# Designing a minibinder against Streptococcus citrate lyase holo-[acyl-carrier protein] synthase

A methionine near the end of a helix offers its flexible, hydrophobic side chain at this site on citrate lyase holo-[acyl-carrier protein] synthase from Streptococcus. Facing it is a 64-residue minibinder. All structures and binding outcomes here are computed predictions, not laboratory measurements.

Target sequence: MFQTGEEVTLHEVLDAREYRVRLQTELLEKFPECTLINYKCNIPGPIKNNDAIKKLFQHGLDEVTRAVMMADLDVAHQKIINSRAGIEAFMLVNEEAKRVKELMIEVEQASAIGRLYDIDVIYRNDDEKVGLEQSALQSLSRTELGFPERHCLICDQSAKACGRNRTHSVAEMQERITQMAKDDHII

Starting binder: NLKDKIGKPLRLKNKSGSTLNIFLRKKDDKIIQLLIIDSNGDIIESGKYTIEEIEEIIKKKLEQ

Computed backbone of the complex, before any changes:
């Protein structure tokens, strides 16, 4: 699952992060009343894109899309970025950010593979004036809404603590994702 | 049959060979929510329709 494809460079990862912020800004300038869902998978290791990873990405995008439709939310716009640094979806919905964040937390918690999803919920907040050098964009966190931090892919500790401490190897994480993907018939 | 696909993504190829991703959700006995996303991730159809309207919309999109 993680053995085919091209390894990304640090330069490519940093460029992708800069482009993501630019695209988030541009989309919320065009749709300032919308909430932005930025969905990607947390893929361990240097290969961030291949045919198996595309299937994994699409599975989670289908879950996000179904949740949005089941909640009777209108999708105003969507864009997918597909690069060596990974695959990301940017979905604009006509709903307040708090409700969208709660819905995305439900998506992340609905299955074991959902621990892999990295779903940011971003909105434009003009009430907190920022300088010309700062974005008006705000990202909601789980803890701001009273939810616990995301769990680690492997264990019940927080994902942030396990990542900081390098508690699990890349190979261990890759093996767990492969098994979950097989169990859910993604691959 | 479109009613069998409500709640599940449906992937069909148009005449050009491009894949359309089709999502259907039943709103009530008469109205179904439709979302069609092309292979680039772009929304090409979004709305609430009768099943007869949805069948016509999908037929036209497949002819592209």
């Amino acid at each position: 699952m993680f053995q085919t494809g091209e390894e990304v460079t640090l330069h490519e990862v940093l460029d992708a992060r800069e482009y993501r912020v630019r695209l988030q800004t541009e989309l919320l300038e065009k749709f300032p009343e919308c909430t932005l869902i930025n969905y990607k998978c947390n893929i361990p290791g240097p290969i961030k894109n291949n045919d198996a990873i595309k299937k994994l990405f699409q599975h989670g995008l289908d879950e996000v899309t179904r949740a949005v439709m089941m909640a009777d939310l209108d999708v105003a716009h969507q864009k997918i970025i597909n690069s060596r640094a990974g695959i990301e979806a940017f979905m604009l919905v006509n709903e307040e950010a708090k409700r969208v964040k709660e819905l995305m937390i439900e998506v992340e918690q609905a299955s074991a593979i959902g621990r892999l999803y990295d779903i940011d919920v971003i909105y434009r907040n003009d009430d907190e004036k920022v300088g010309l050098e700062q974005s008006a964009l705000q990202s909601l966190s789980r803890t701001e809404l009273g939810f616990p931090e995301r769990h680690c892919l492997i264990c019940d500790q927080s994902a942030k603590a396990c990542g900081r401490n390098r508690t699990h190897s890349v190979a261990e994480m890759q093996e767990r994702i492969t098994q979950m993907a097989k169990d859910d018939h993604i691959i | 049959n479109l009613k069998d696909k409500i709640g599940k993504p449906l992937r069909l190829k148009n005449k050009s060979g491009s894949t359309l991703n089709i999502f259907l959700r039943k709103k009530d006995d008469k109205i179904i929510q439709l979302l069609i996303i092309d292979s680039n991730g772009d929304i090409i159809e979004s709305g609430k329709y009768t099943i007869e309207e949805i069948e016509e919309i999908i037929k036209k999109k497949l002819e592209q």

That methionine, target M69, is surrounded by binder F23, R25, Q33 and L35. Its helix also carries D62, T65 and R66, and leads through a loop bearing the acidic D72 and D74 into a strand, A76 to I80. Each candidate is made from the best design so far, called the parent.

## 1. P9F and I37M

Q: Is predicted binding diminished by P9F with I37M?

A: No, it is enhanced, and this candidate becomes the parent. In a binder loop, P9 rests against target D62, while the larger F9 also reaches T65. Position 37, on the third strand, only grazes the target either way. Binder F23 shifts from target D62 and T65 to R66, and binder N40 gains a backbone hydrogen bond with target I80. The ring may cover the helix better, but neither mutation is tested alone here.

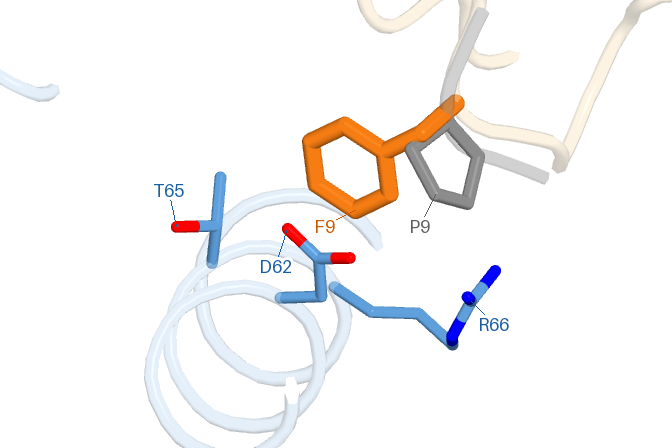
Binder P9F, with the old side chain in gray, the new one in orange, and target D62, T65 and R66 in blue. In every panel, a dashed line is a polar contact in that particular model; the description keeps to bonds found in a majority of the models.

## 2. F9Y

Q: How should F9Y rank against the parent in predicted binding?

A: Far below it, so F9 stays. F9 lies against target D62 and T65, whereas the tyrosine candidate cannot be placed reliably on the target. The added hydroxyl may be hard to accommodate, though there are no dependable contacts to confirm this.

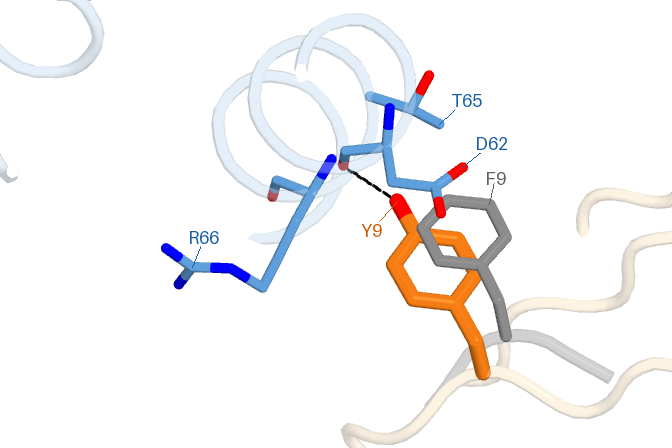
Binder F9Y with target D62, T65 and R66.

## 3. F9Q, F23R and M37E

Q: Are F9Q, F23R and M37E together positive, negative or null for predicted affinity?

A: Most likely strongly negative, and the parent stands. No trustworthy bound arrangement emerges. In the parent, F9 covers target D62 and T65, and F23, on the second strand, covers R66 and M69. Polar replacements plausibly dismantle this packing, and R23 could repel target R66, but the blame cannot be divided.

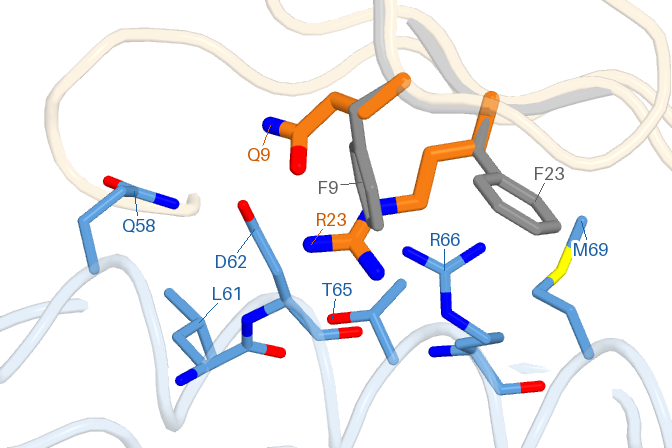
Binder F23R and F9Q, laid onto the parent's pose, with target Q58, L61, D62, T65, R66 and M69.

## 4. F9L

Q: If we make F9L, do we lose affinity?

A: Yes, predicted affinity falls sharply, so F9 is kept. Leucine only brushes target D62 and no longer reaches T65. Hydrophobicity alone seems insufficient in this binder loop, where the reach and flat face of phenylalanine probably matter.

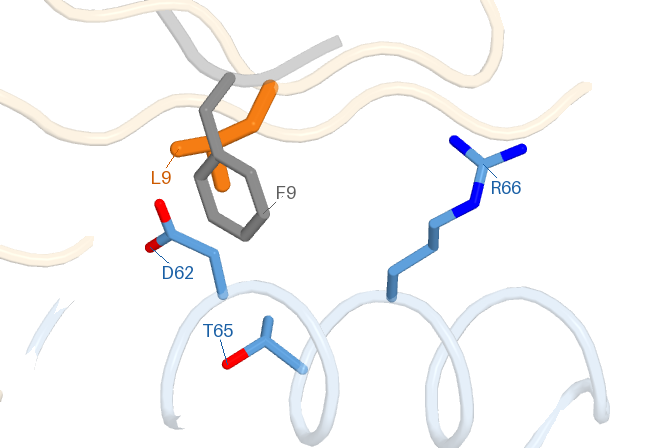
Binder F9L with target D62, T65 and R66.

## 5. L35F

Q: Should I prioritize L35F when choosing which binders to make?

A: No, predicted binding falls, and L35 remains. On the binder's third strand, L35 sits against target M69, and phenylalanine extends that contact to T65 and V75. The added contacts do not explain the decline, although a bulky ring might crowd its neighbours.

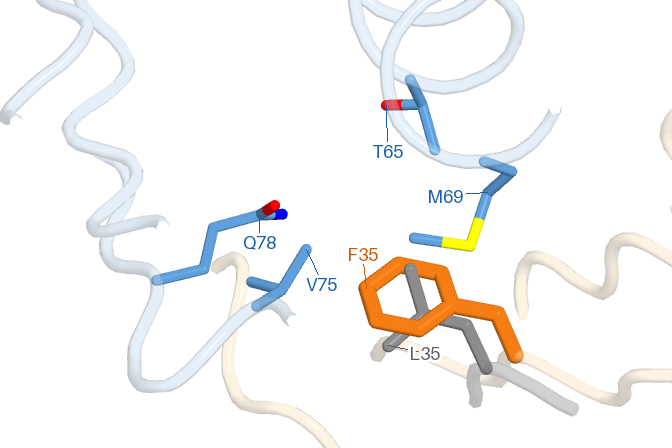
Binder L35F with target T65, M69, V75 and Q78.

## 6. M37T

Q: Is predicted binding diminished in the M37T candidate?

A: No, it is greatly enhanced, and T37 joins the parent. M37 skims target T65 and Q78, while threonine skims only Q78. Elsewhere, binder F9 now reaches target R66, and binder Q33 gains a hydrogen bond to target D74. The benefit looks indirect: a short, beta-branched residue suits a strand and may let its neighbours settle against the target.

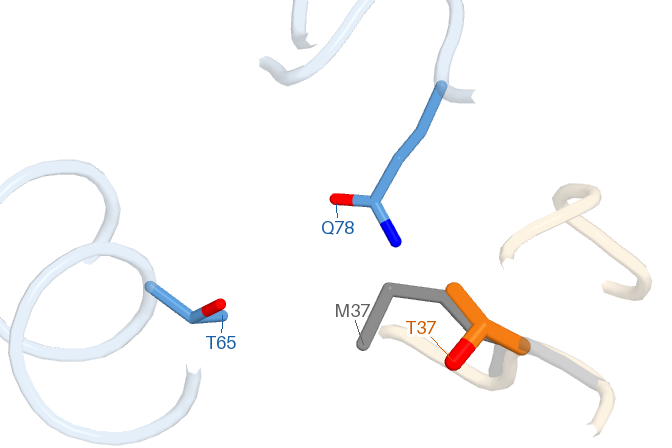
Binder M37T with target T65 and Q78.

## 7. Q33E

Q: Where should Q33E rank against the parent in modelled binding?

A: Far below, so it is dropped. From the binder's third strand, Q33 hydrogen-bonds to target D74 and the backbone of L73. Glutamate still touches target M69, but it cannot donate those bonds and brings negative charge close to D72 and D74. Lost bonds and repulsion probably both contribute.

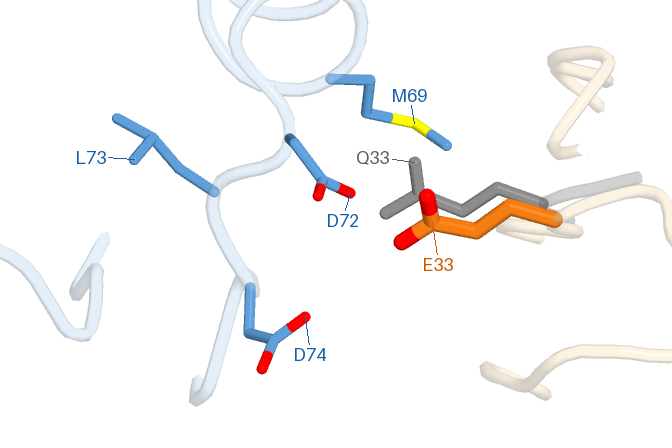
Binder Q33E with target M69, D72, L73 and D74.

## 8. R25K and Q33K

Q: Is R25K with Q33K positive, negative or null for predicted affinity?

A: Null, most likely, and the parent is unchanged. On the binder's second strand, K25 keeps arginine's packing against target M69 and M70 and its salt bridge to D72, but loses the hydrogen bond to the M69 backbone. Binder K33 forms salt bridges with target D72 and D74, while binder K48 loses its bridge to D74. Gains and losses may cancel.

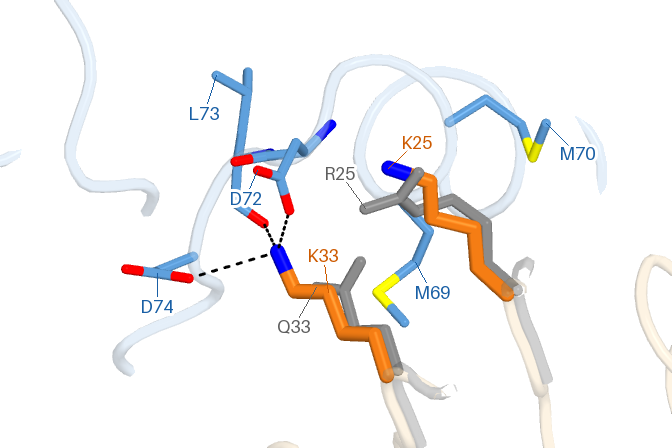
Binder Q33K and R25K with target M69, M70, D72, L73 and D74.

## 9. K27I, Q33K and I44K

Q: If we make K27I, Q33K and I44K, do we lose affinity?

A: No, we gain predicted affinity, and all three are carried forward. In a binder loop, K27I gives up a salt bridge to target D72. Binder K33 bridges to D72 and D74 and hydrogen-bonds to the backbone of D72 and L73. Binder K48 also pairs with D72 as R25 lets go of it. Position 44, on the fourth strand, makes no lasting target contact either way. Lysine at 33 suits the acidic loop chemically, but the gain belongs to the combination.

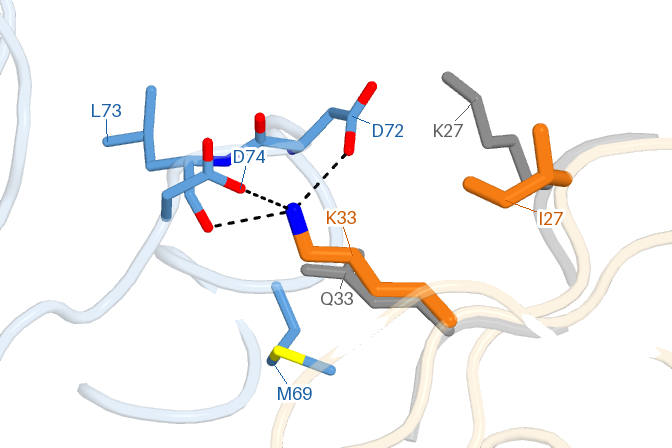
Binder Q33K and K27I with target M69, D72, L73 and D74.

## 10. S46D

Q: Should I prioritize S46D?

A: No, predicted binding falls steeply, and S46 stays. Both side chains at this fourth-strand position merely graze target V75, and binder K33 loses its packing against target D72. These small changes hardly explain the drop, but a new negative charge near the target's acidic loop might.

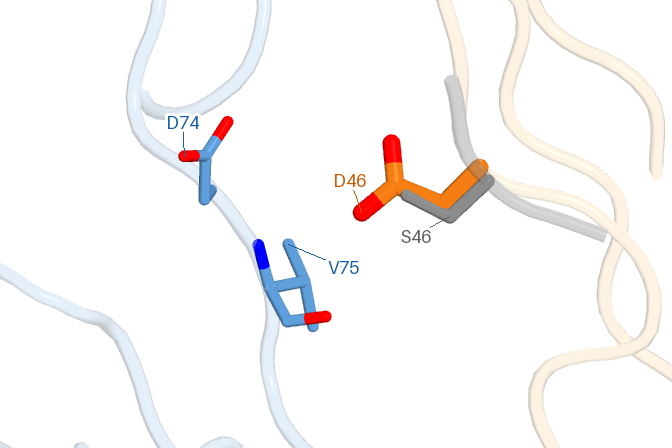
Binder S46D with target D74 and V75.

## 11. L34A

Q: Is predicted binding diminished in the L34A candidate?

A: No, it is about the same, and the parent keeps L34. Leucine and alanine both make only glancing contact with target M69, so this third-strand side chain appears to add little to the interface.

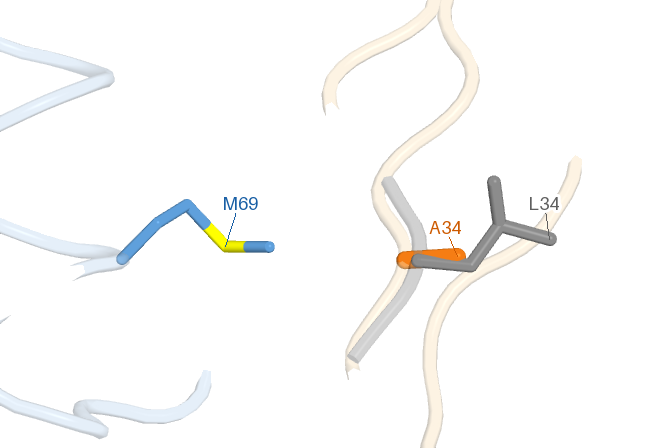
Binder L34A with target M69.

## 12. F9Y and I43F

Q: How should F9Y with I43F rank against the parent in predicted binding?

A: Far below it, and neither is kept. Binder Y9 hydrogen-bonds to target T65 and the D62 backbone but loses contact with R66. In another binder loop, F43 extends isoleucine's contact with target V75 and H77 to A76 and Q78. Meanwhile, the backbone bond between binder N40 and target I80 disappears. Tyrosine is the natural suspect, given candidate 2, and the effect of I43F alone is unknown.

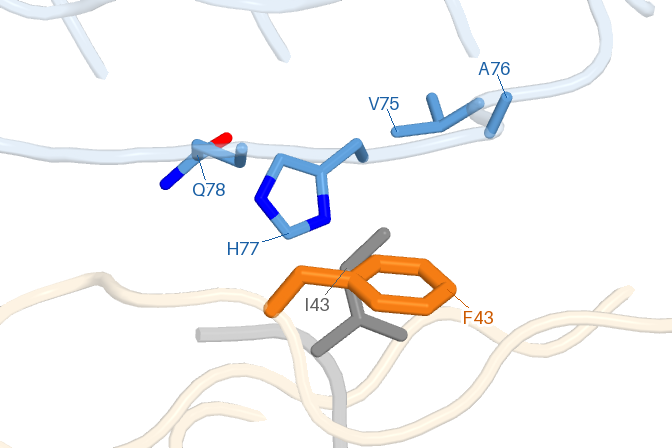
Binder I43F with target V75, A76, H77 and Q78.

## 13. R25K

Q: Is R25K alone positive, negative or null for predicted affinity?

A: Most likely null, so R25 remains. Lysine preserves the packing against target M70 and the hydrogen bond to its backbone, losing the bond to the M69 backbone. Either long, positive side chain seems adequate, in keeping with candidate 8.

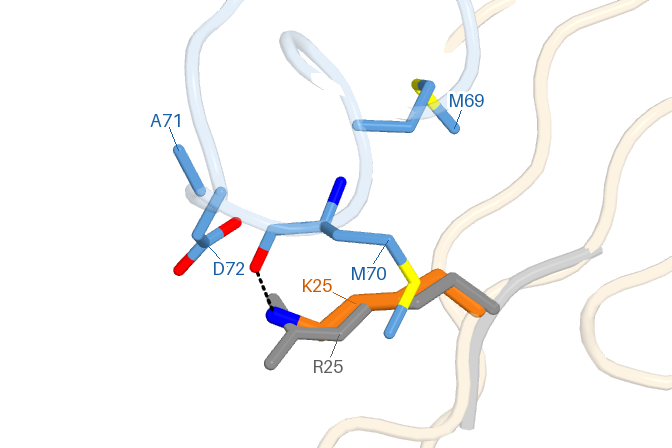
Binder R25K with target M69, M70, A71 and D72.

## 14. F9L, L34Q and K48L

Q: If we make F9L, L34Q and K48L, do we lose affinity?

A: Yes, predicted affinity falls a long way, and the parent stands. Where binder F9 covers target D62, T65 and R66, leucine scarcely reaches D62. K48L removes the fourth strand's salt bridge to target D72, and binder position 34 stays marginal. F9L is damaging alone in candidate 4 and could account for much of this, though the lost bridge may add to it.

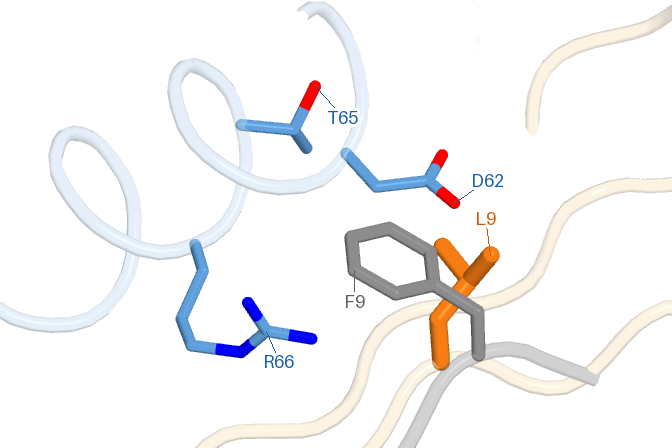
Binder F9L with target D62, T65 and R66.

## 15. N40K

Q: Should I prioritize N40K?

A: There is no particular reason to, as predicted binding is essentially unchanged, and N40 stays. This binder loop residue bonds to target I80 backbone to backbone, which lysine does too. That probably explains the tolerance.

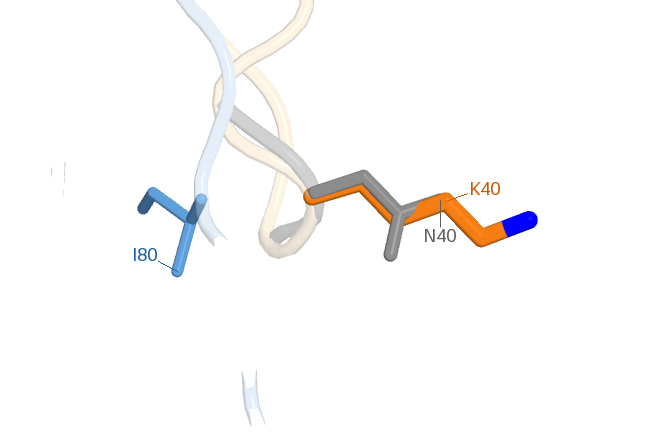
Binder N40K with target I80.

## The final design

The best design is candidate 9, carrying P9F, K27I, Q33K, I37T and I44K relative to the start. It is predicted to bind far better than the starting binder, and its interface is modelled with confidence.

Final binder: NLKDKIGKFLRLKNKSGSTLNIFLRKIDDKIIKLLITDSNGDIKESGKYTIEEIEEIIKKKLEQ

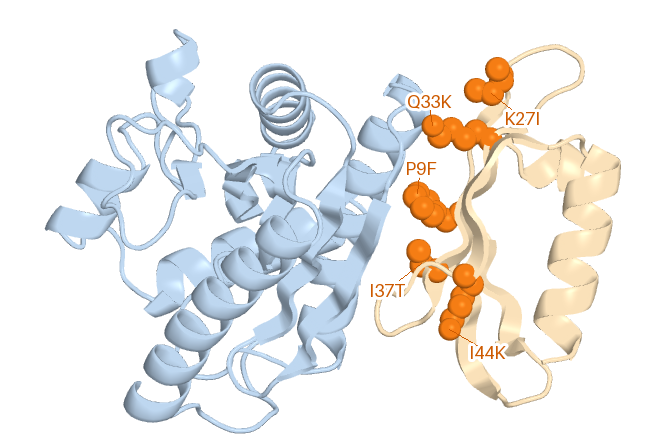
The whole final complex, with the target in pale blue, the binder in pale orange and side chains that differ from the start as orange spheres.

## What this target wants from a binder

Along the target helix, the predictions favor phenylalanine at binder position 9, covering D62, T65 and R66. Tyrosine and leucine both fare far worse there. Binder F23 and L35 lie against target M69, with leucine preferred to phenylalanine at 35, and threonine is much preferred to methionine at 37. Binder R11 pairs with target D62, though no candidate varies it.

At the target's acidic loop, the predictions favor positive charge and hydrogen-bond donors: lysine or glutamine at binder position 33 and arginine or lysine at 25, with K48 supplying a further salt bridge. Along the target strand, binder I43 covers V75 and H77, while binder positions 40 and 41 bond through their backbones.

The predictions argue against acidic residues at binder positions 33 and 46, and against choosing a larger side chain simply because it touches more of the target.